Side-chain changes in a minibinder against UFD1

How can a helical protein hold on to a surface where greasy side chains, charges and exposed backbone lie close together? Covering nonpolar groups pays, but each polar group stripped of water needs a new partner. That was the problem posed by this site on the microsporidian ubiquitin fusion degradation protein UFD1. Nothing here was measured: structures and binding outcomes alike were predictions.

The target sequence was: MLFNFFRQNDYDLSLKWRLIPTKYPSNNPNNFGGKALLPQRVIEDLVNLQIPAPYTFEISHSNRLYVSHTGVLEFTARGEEIVVPEWLYQQLEMDQCGLVTVTYKQLMPGRSIKLLPHTTDFLEIESPKRELEKCLVNYQVLTCGDEIVCSFDEYGVMRFTVNQIEPDDDAIYIVDTDLIVEFLPPIGYEEKLENEKSVMRFVEFDDVEDDDIKCVRMKERGICFDFK

The starting binder, 87 residues long, was: SWPKRLLREYEALLAGVLEMTAEEMERQFAAKAAEMEREHARAVAEARTSEERRLLDVEHKRLMFALKRYFGVGERLRRRDRRRRGR

Here is the predicted structure of the unmutated complex.
Amino acid sequence: MLFNFFRQNDYDLSLKWRLIPTKYPSNNPNNFGGKALLPQRVIEDLVNLQIPAPYTFEISHSNRLYVSHTGVLEFTARGEEIVVPEWLYQQLEMDQCGLVTVTYKQLMPGRSIKLLPHTTDFLEIESPKRELEKCLVNYQVLTCGDEIVCSFDEYGVMRFTVNQIEPDDDAIYIVDTDLIVEFLPPIGYEEKLENEKSVMRFVEFDDVEDDDIKCVRMKERGICFDFK
Amino acid sequence: SWPKRLLREYEALLAGVLEMTAEEMERQFAAKAAEMEREHARAVAEARTSEERRLLDVEHKRLMFALKRYFGVGERLRRRDRRRRGR
């Protein structure tokens, strides 16, 4: 049996490095972004080949079909290591491989994204677009299907799946772009609506009997409304 | 379960890939892509919620991009697009 045919097709001169995957410590704020630490050798190779910034990279390993992409925070990683956010380390199951392949890859500027929030707590956010814009400063690239992690000021940690990107490709570059952001209904939204209908129906049925309890019922559910 | 089963099937095929011409690779890509579209349509039809369908769509896109990388189609398309733009 022959091996990986990607090398058979052409004069592919893609610039690649084989690096040991590591992750930021769990309490490191770099976990709320998509930027890696890379070894100094990487920037030396890029400069020697006269490749201008911005520097964006595909991350893959030979045992998996899934890939993702990162920007770079600094070229200060030890030796032959790459340091990535924990969400990316877990998503690509990097603990199950010895090396990852880091490939320099130019990406198209993004025009739009659709984000799928993981929890209905997202619906309580007053200015979600503003909070996301602050978070996206820490992401130079977005990959379709990535489950990105954001720290929202007063709302805590929010997770999103990159459900769709434009142009239609596996990833886009987002720095200094006029990126249009759309939020899809969060996971659990349909269930929340059904529960609210059921609770409202139950509350209306019971409330006909006793008006003095209405304020307490608002507190008990958090989704009940004042009954008049 | 649908996307994970399909992924395992493609991982098995990748382990046995033979050297091919560019034309054969494009034909195999088209055949596998059509198979993936049919499996995706079946999974979406069986899905119970809109959020389940959206997650299936994301996984399908990831698998389609993985297929494009394996057969080299994405790299050739990007190179053609740059040449056509007069660069």
């Amino acid at each position: 049996m022959l091996f990986n045919f990607f090398r058979q097709n052409d004069y592919d001169l893609s610039l690649k490095w084989r690096l040991i995957p590591t992750k930021y410590p769990s309490n490191n704020p770099n976990n709320f972004g998509g930027k890696a630490l890379l070894p100094q050798r990487v920037i030396e190779d890029l400069v020697n080949l006269q490749i201008p910034a911005p520097y964006t990279f595909e991350i893959s390993h030979s045992n998996r079909l899934y890939v993702s992409h990162t920007g770079v925070l600094e070229f200060t990683a030890r030796g032959e290591e790459i340091v990535v956010p924990e969400w990316l380390y877990q998503q690509l199951e990097m603990d199950q491989c010895g090396l990852v392949t880091v490939t320099y890859k130019q990406l198209m500027p993004g025009r739009s994204i659709k984000l799928l929030p993981h929890t209905t707590d997202f619906l309580e956010i007053e200015s979600p677009k503003r909070e996301l814009e602050k978070c996206l400063v820490n992401y130079q690239v977005l990959t379709c299907g990535d489950e990105i992690v954001c720290s929202f000021d007063e709302y805590g940690v929010m997770r999103f799946t990159v459900n769709q990107i434009e142009p239609d490709d596996d990833a886009i570059y987002i720095v200094d772009t006029d990126l249009i952001v759309e939020f899809l209904p969060p996971i659990g939204y349909e269930e929340k609506l059904e529960n609210e209908k059921s609770v409202m129906r139950f509350v209306e049925f019971d409330d006909v009997e006793d008006d003095d309890i209405k304020c307490v019922r608002m507190k008990e559910r958090g989704i009940c409304f004042d009954f008049k | 379960s649908w996307p994970k089963r399909l992924l395992r099937e493609y991982e098995a095929l990748l382990a046995g890939v033979l050297e091919m011409t560019a034309e054969e690779m494009e034909r195999q890509f088209a055949a596998k892509a059509a198979e993936m579209e049919r499996e995706h349509a079946r999974a979406v039809a069986e899905a119970r919620t809109s959020e389940e369908r959206r997650l299936l769509d994301v996984e399908h896109k990831r698998l389609m991009f993985a297929l494009k990388r394996y057969f080299g189609v994405g790299e050739r398309l990007r190179r053609r697009d740059r040449r056509r733009r007069g660069r």

Each variant was built from and compared with the reference, meaning the best design so far.

The first variant put phenylalanine in place of Glu59 and isoleucine in place of Arg62, in binder helix 3. Both original residues lay against target Tyr66, with Glu59 hydrogen-bonding to it and Arg62 also reaching target Gly145. The pair was a predicted loss for binding. No reliable pose emerged, and neither change could be blamed alone.

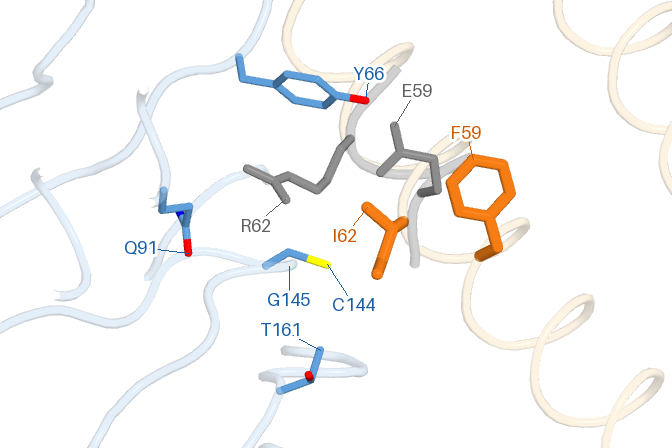
Phenylalanine in place of Glu59 and isoleucine in place of Arg62, overlaid on the earlier pose, with old side chains gray, new ones orange and target residues, including Tyr66 and Gly145, blue. Throughout, dashed lines are the polar contacts of just the one model drawn; the text goes by what most predictions agree on, which may be fewer bonds.

Next came isoleucine in place of Leu13, a helix 1 residue without a steady target contact. The computed outcome against the reference was a loss. The pose was uncertain, and contacts did not explain the result.

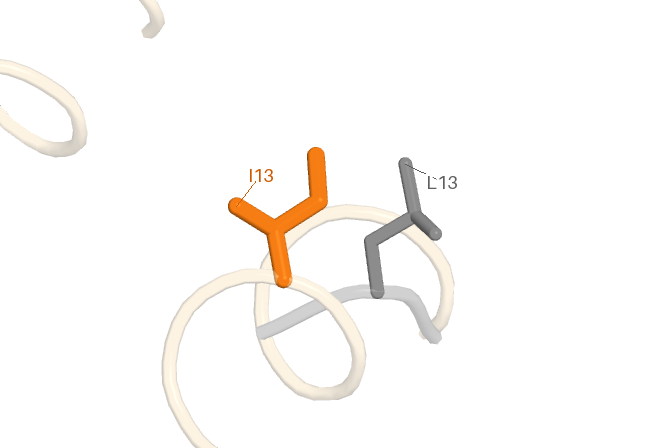
Isoleucine in place of Leu13, with no target residue near enough to draw.

Alanine in place of Arg69 shortened a helix 3 residue that hydrogen-bonded to the target's Leu65 backbone and rested on its Val67. According to the prediction, this variant bound worse than the reference. It could not be placed reliably, perhaps because a methyl group could supply neither the bond nor the reach.

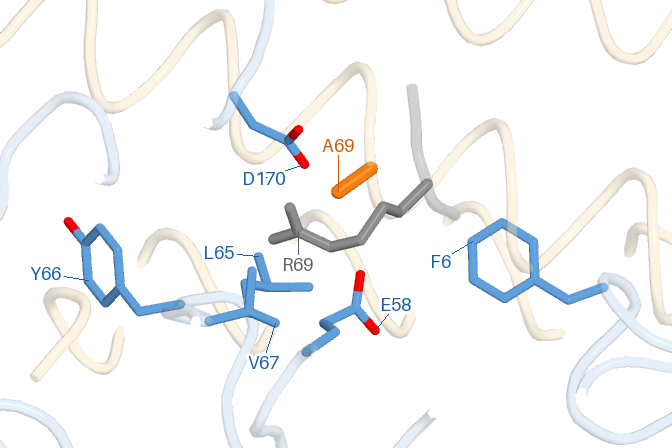
Alanine in place of Arg69, on the earlier pose near target Leu65, Val67 and Asp170.

Leucine in place of Tyr10 altered a helix 1 position with no lasting target contact. Predicted affinity was higher, and this became the reference. Leu10 met target Leu65 and the pose shifted, separating binder Val58 from target Thr161 and breaking binder Lys61's hydrogen bond to the target's Asn163 backbone. The nonpolar pairing may have outweighed those losses.

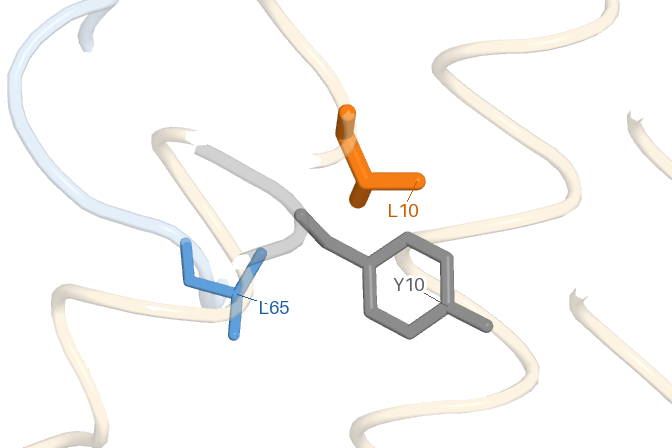
Leucine in place of Tyr10, beside target Leu65.

Aspartate was then tried in place of Phe65, whose ring extended from helix 3 onto target Asp169 and Asp170. The change was a large loss for modelled binding. There was no dependable pose, but trading a broad ring for a carboxylate beside two others probably cost packing and added repulsion.

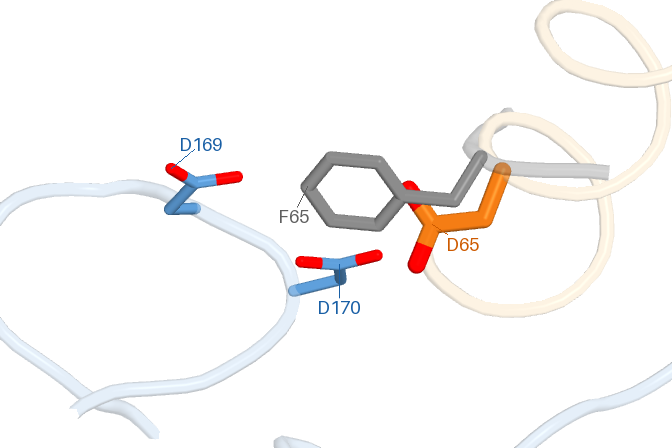
Aspartate in place of Phe65, on the earlier pose beside target Asp169 and Asp170.

Phenylalanine in place of Arg62 replaced a residue that touched target Tyr66 and Gly145 and now hydrogen-bonded to the latter's backbone. With the reference as the comparison, the predicted outcome was a heavy loss. The pose was unresolved; a rigid ring presumably could not mimic arginine's flexible stem and polar tip.

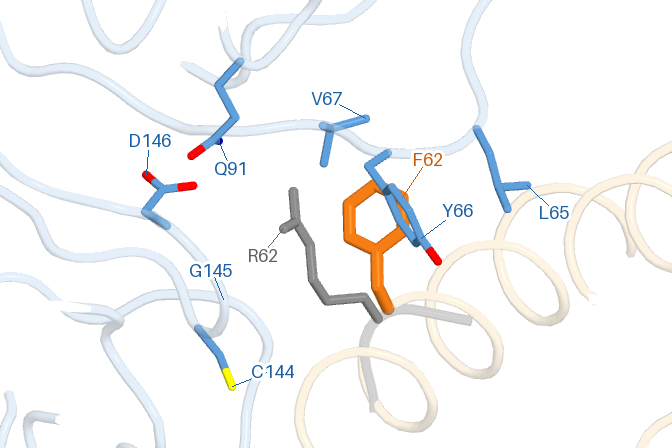
Phenylalanine in place of Arg62, on the earlier pose near target Tyr66 and Gly145.

Alanine in place of Arg54 followed, early in helix 3, where arginine leaned on target Leu184. This variant was predicted to bind better than the reference, and the change was carried forward. The backbone of Ala54 hydrogen-bonded to target Asn163. Shedding a flexible, charged group beside a nonpolar patch may have helped.

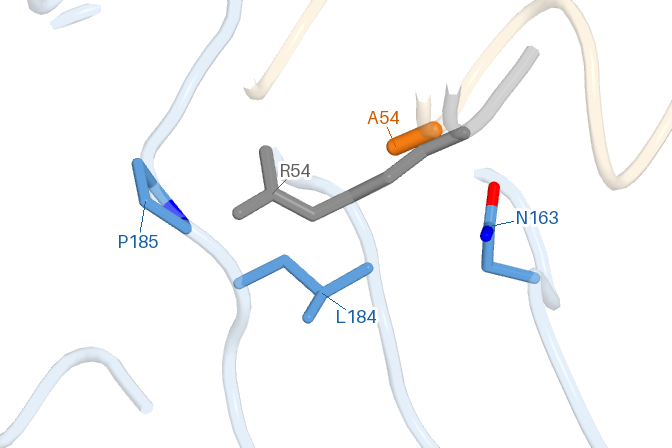
Alanine in place of Arg54, with target Asn163, Leu184 and Pro185.

Another variant combined glutamine in place of Leu14, in helix 1, with isoleucine in place of Glu59. Leu14 grazed target Ser62 and Leu65, while Glu59 hydrogen-bonded to target Tyr66. Computed affinity was lower than the reference's. In a shifted pose, Gln14 contacted target Asn63 and Leu65, while Ile59 had no steady partner. The missing hydrogen bond was a plausible cause, though not an isolated one.

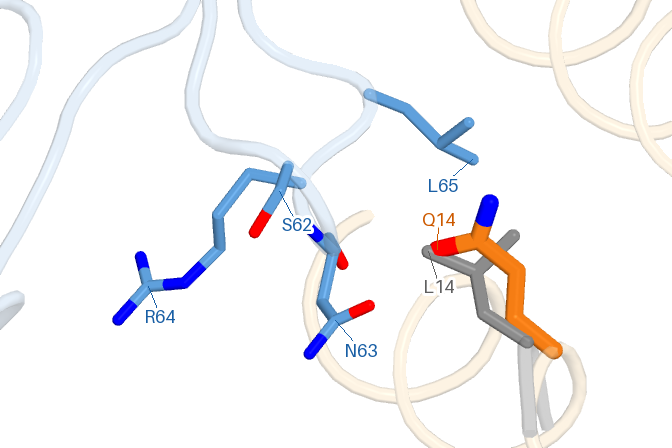
Glutamine in place of Leu14, with target Ser62, Asn63, Arg64 and Leu65.

Then came tyrosine in place of Arg62, which still lay against target Tyr66 and Gly145. This was a large predicted loss for binding. No trustworthy pose resulted, and it seemed that even a ring bearing a hydroxyl could not replace arginine's shape or charge.

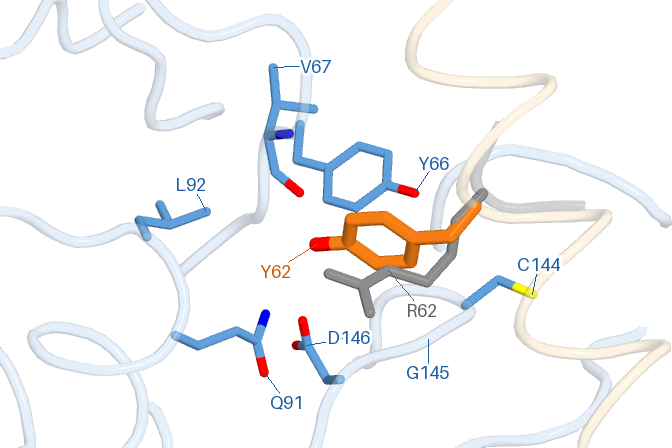
Tyrosine in place of Arg62, on the earlier pose near target Tyr66, Gly145 and Asp146.

Isoleucine in place of Arg62 was next paired with glutamate in place of Arg69. Arg62 had those same partners, while Arg69 touched the target's Leu65 and Val67, sat near its Lys105 and formed a salt bridge with its Asp170. The modelled outcome was a steep loss against the reference. The pose was uncertain. Charge reversal beside Asp170 may have hurt, but so may the shorter residue at position 62.

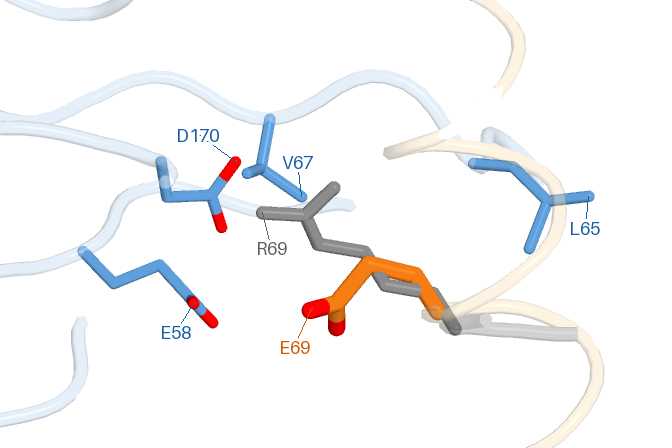
Glutamate in place of Arg69, on the earlier pose near target Glu58, Val67 and Asp170.

Valine in place of Ala66 enlarged a helix 3 residue nestled against target Leu65 and Tyr66. By the prediction, it bound about as well as the reference, which stayed. Val66 kept only Leu65, and binder Arg62 also lost touch with target Tyr66, so extra bulk apparently bought nothing.

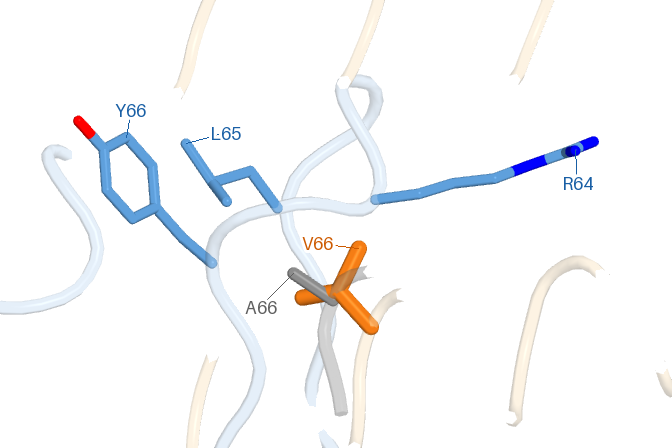
Valine in place of Ala66, with target Arg64, Leu65 and Tyr66.

Alanine in place of Glu51 came with glutamate in place of Val73, both in helix 3. Glu51 touched target Ile187 and hydrogen-bonded to the backbone of target Gly188, Tyr189 and Glu190, close to Glu190's negative charge; Val73 had no regular partner. Predicted affinity was far higher, and both changes entered the reference. Ala51 kept the Ile187 contact, and Glu73 brushed target Arg64. Binder Phe65 gained target Asp168, binder Tyr70 met target Arg64, and binder Arg69 hydrogen-bonded to that arginine's backbone. Relief of repulsion and a new attraction could each have contributed, but their shares were unknown.

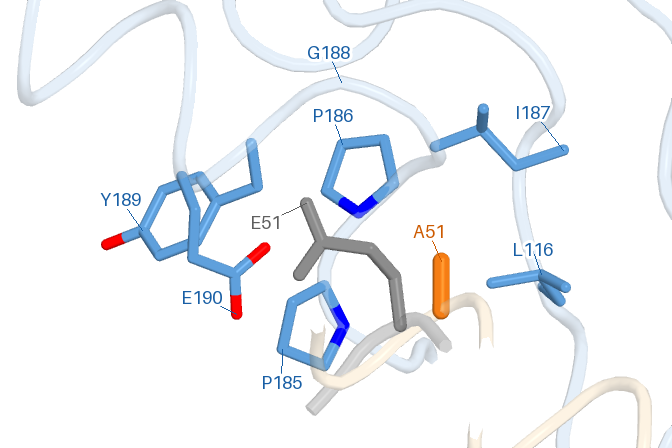
Alanine in place of Glu51, beside target Ile187 through Glu190.

Leucine in place of Tyr70 changed the helix 3 residue now resting on target Arg64. The change was computed to be binding-neutral and was not kept. Leu70 held that contact, while Arg64's salt bridge moved from binder Glu11 to binder Glu73, suggesting an even trade.

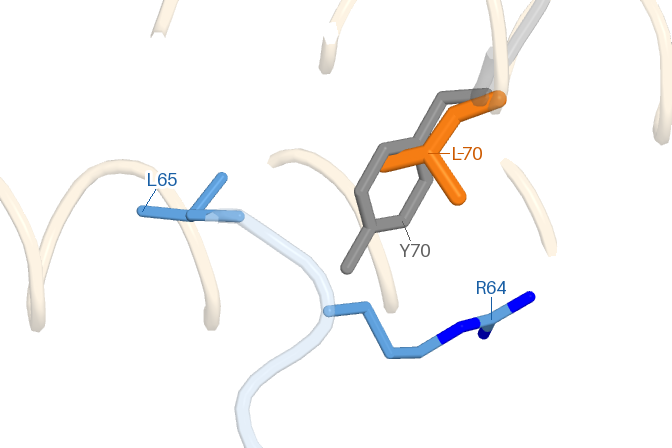
Leucine in place of Tyr70, with target Arg64 and Leu65.

Tyrosine in place of Ala54 revisited the residue whose backbone bonded to target Asn163. The predicted outcome was a wash, so alanine stayed. Tyr54 kept the bond and reached target Leu116, Leu184 and Pro185. Since a large ring fitted, arginine's earlier drawback was probably charge or flexibility rather than size.

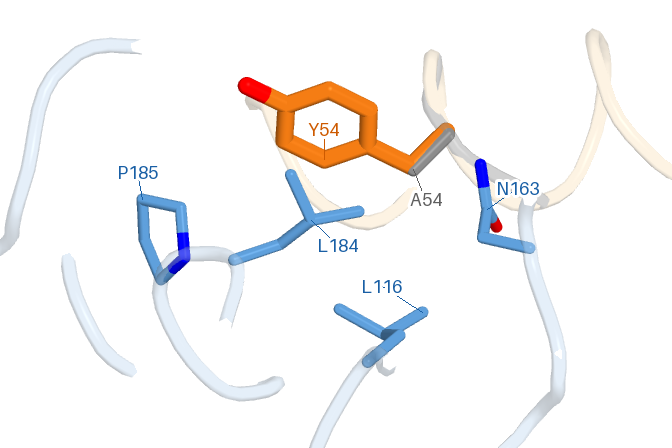
Tyrosine in place of Ala54, with target Leu116, Asn163, Leu184 and Pro185.

Methionine in place of Leu55 altered a helix 3 contact with target Leu116. This variant was expected to bind much like the reference and was set aside. Met55 touched the same leucine, so either nonpolar chain seemed adequate.

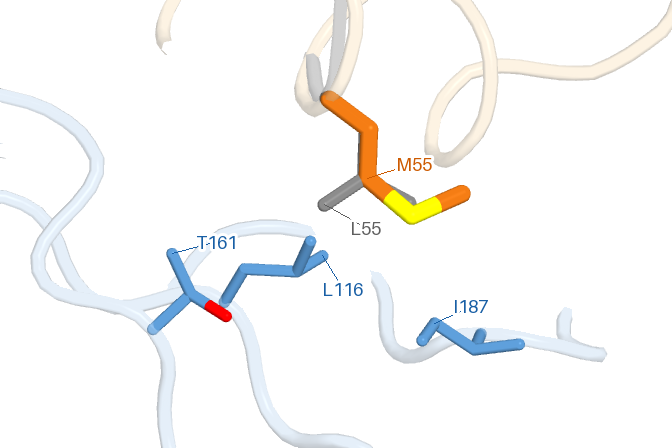
Methionine in place of Leu55, with target Leu116, Thr161 and Ile187.

The best design overall carried Leu10, Ala51, Ala54 and Glu73. It had a confidently modelled interface and was predicted to bind far better than the start.

Its sequence was: SWPKRLLRELEALLAGVLEMTAEEMERQFAAKAAEMEREHARAVAEARTSAERALLDVEHKRLMFALKRYFGEGERLRRRDRRRRGR

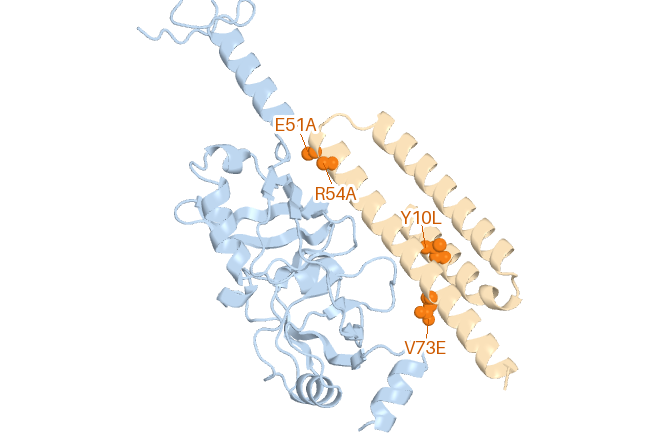
The final complex, with the target pale blue, the binder pale orange and side chains differing from the start as orange spheres.

What, then, did the predictions favor? Binder helix 3 carried most of the interface, with arginine at 62 against target Tyr66 and Gly145, phenylalanine at 65 across the target's acidic loop, and arginine at 69 linking target backbone to target Asp170. Binder Glu59 bonded to target Tyr66, though it was never changed alone. Helix 1 covered target Leu65 with leucines at 6 and 7, and leucine was preferred to tyrosine at 10, although its own contact did not persist.

The predictions also favored an uncharged residue at binder position 54, and alanine at 51 together with glutamate at 73. Positions 55, 66 and 70 tolerated the nonpolar alternatives tried, without benefit. The things to avoid were aromatic rings at 62, aspartate at 65, alanine at 69 and, for reasons the contacts left open, isoleucine at 13.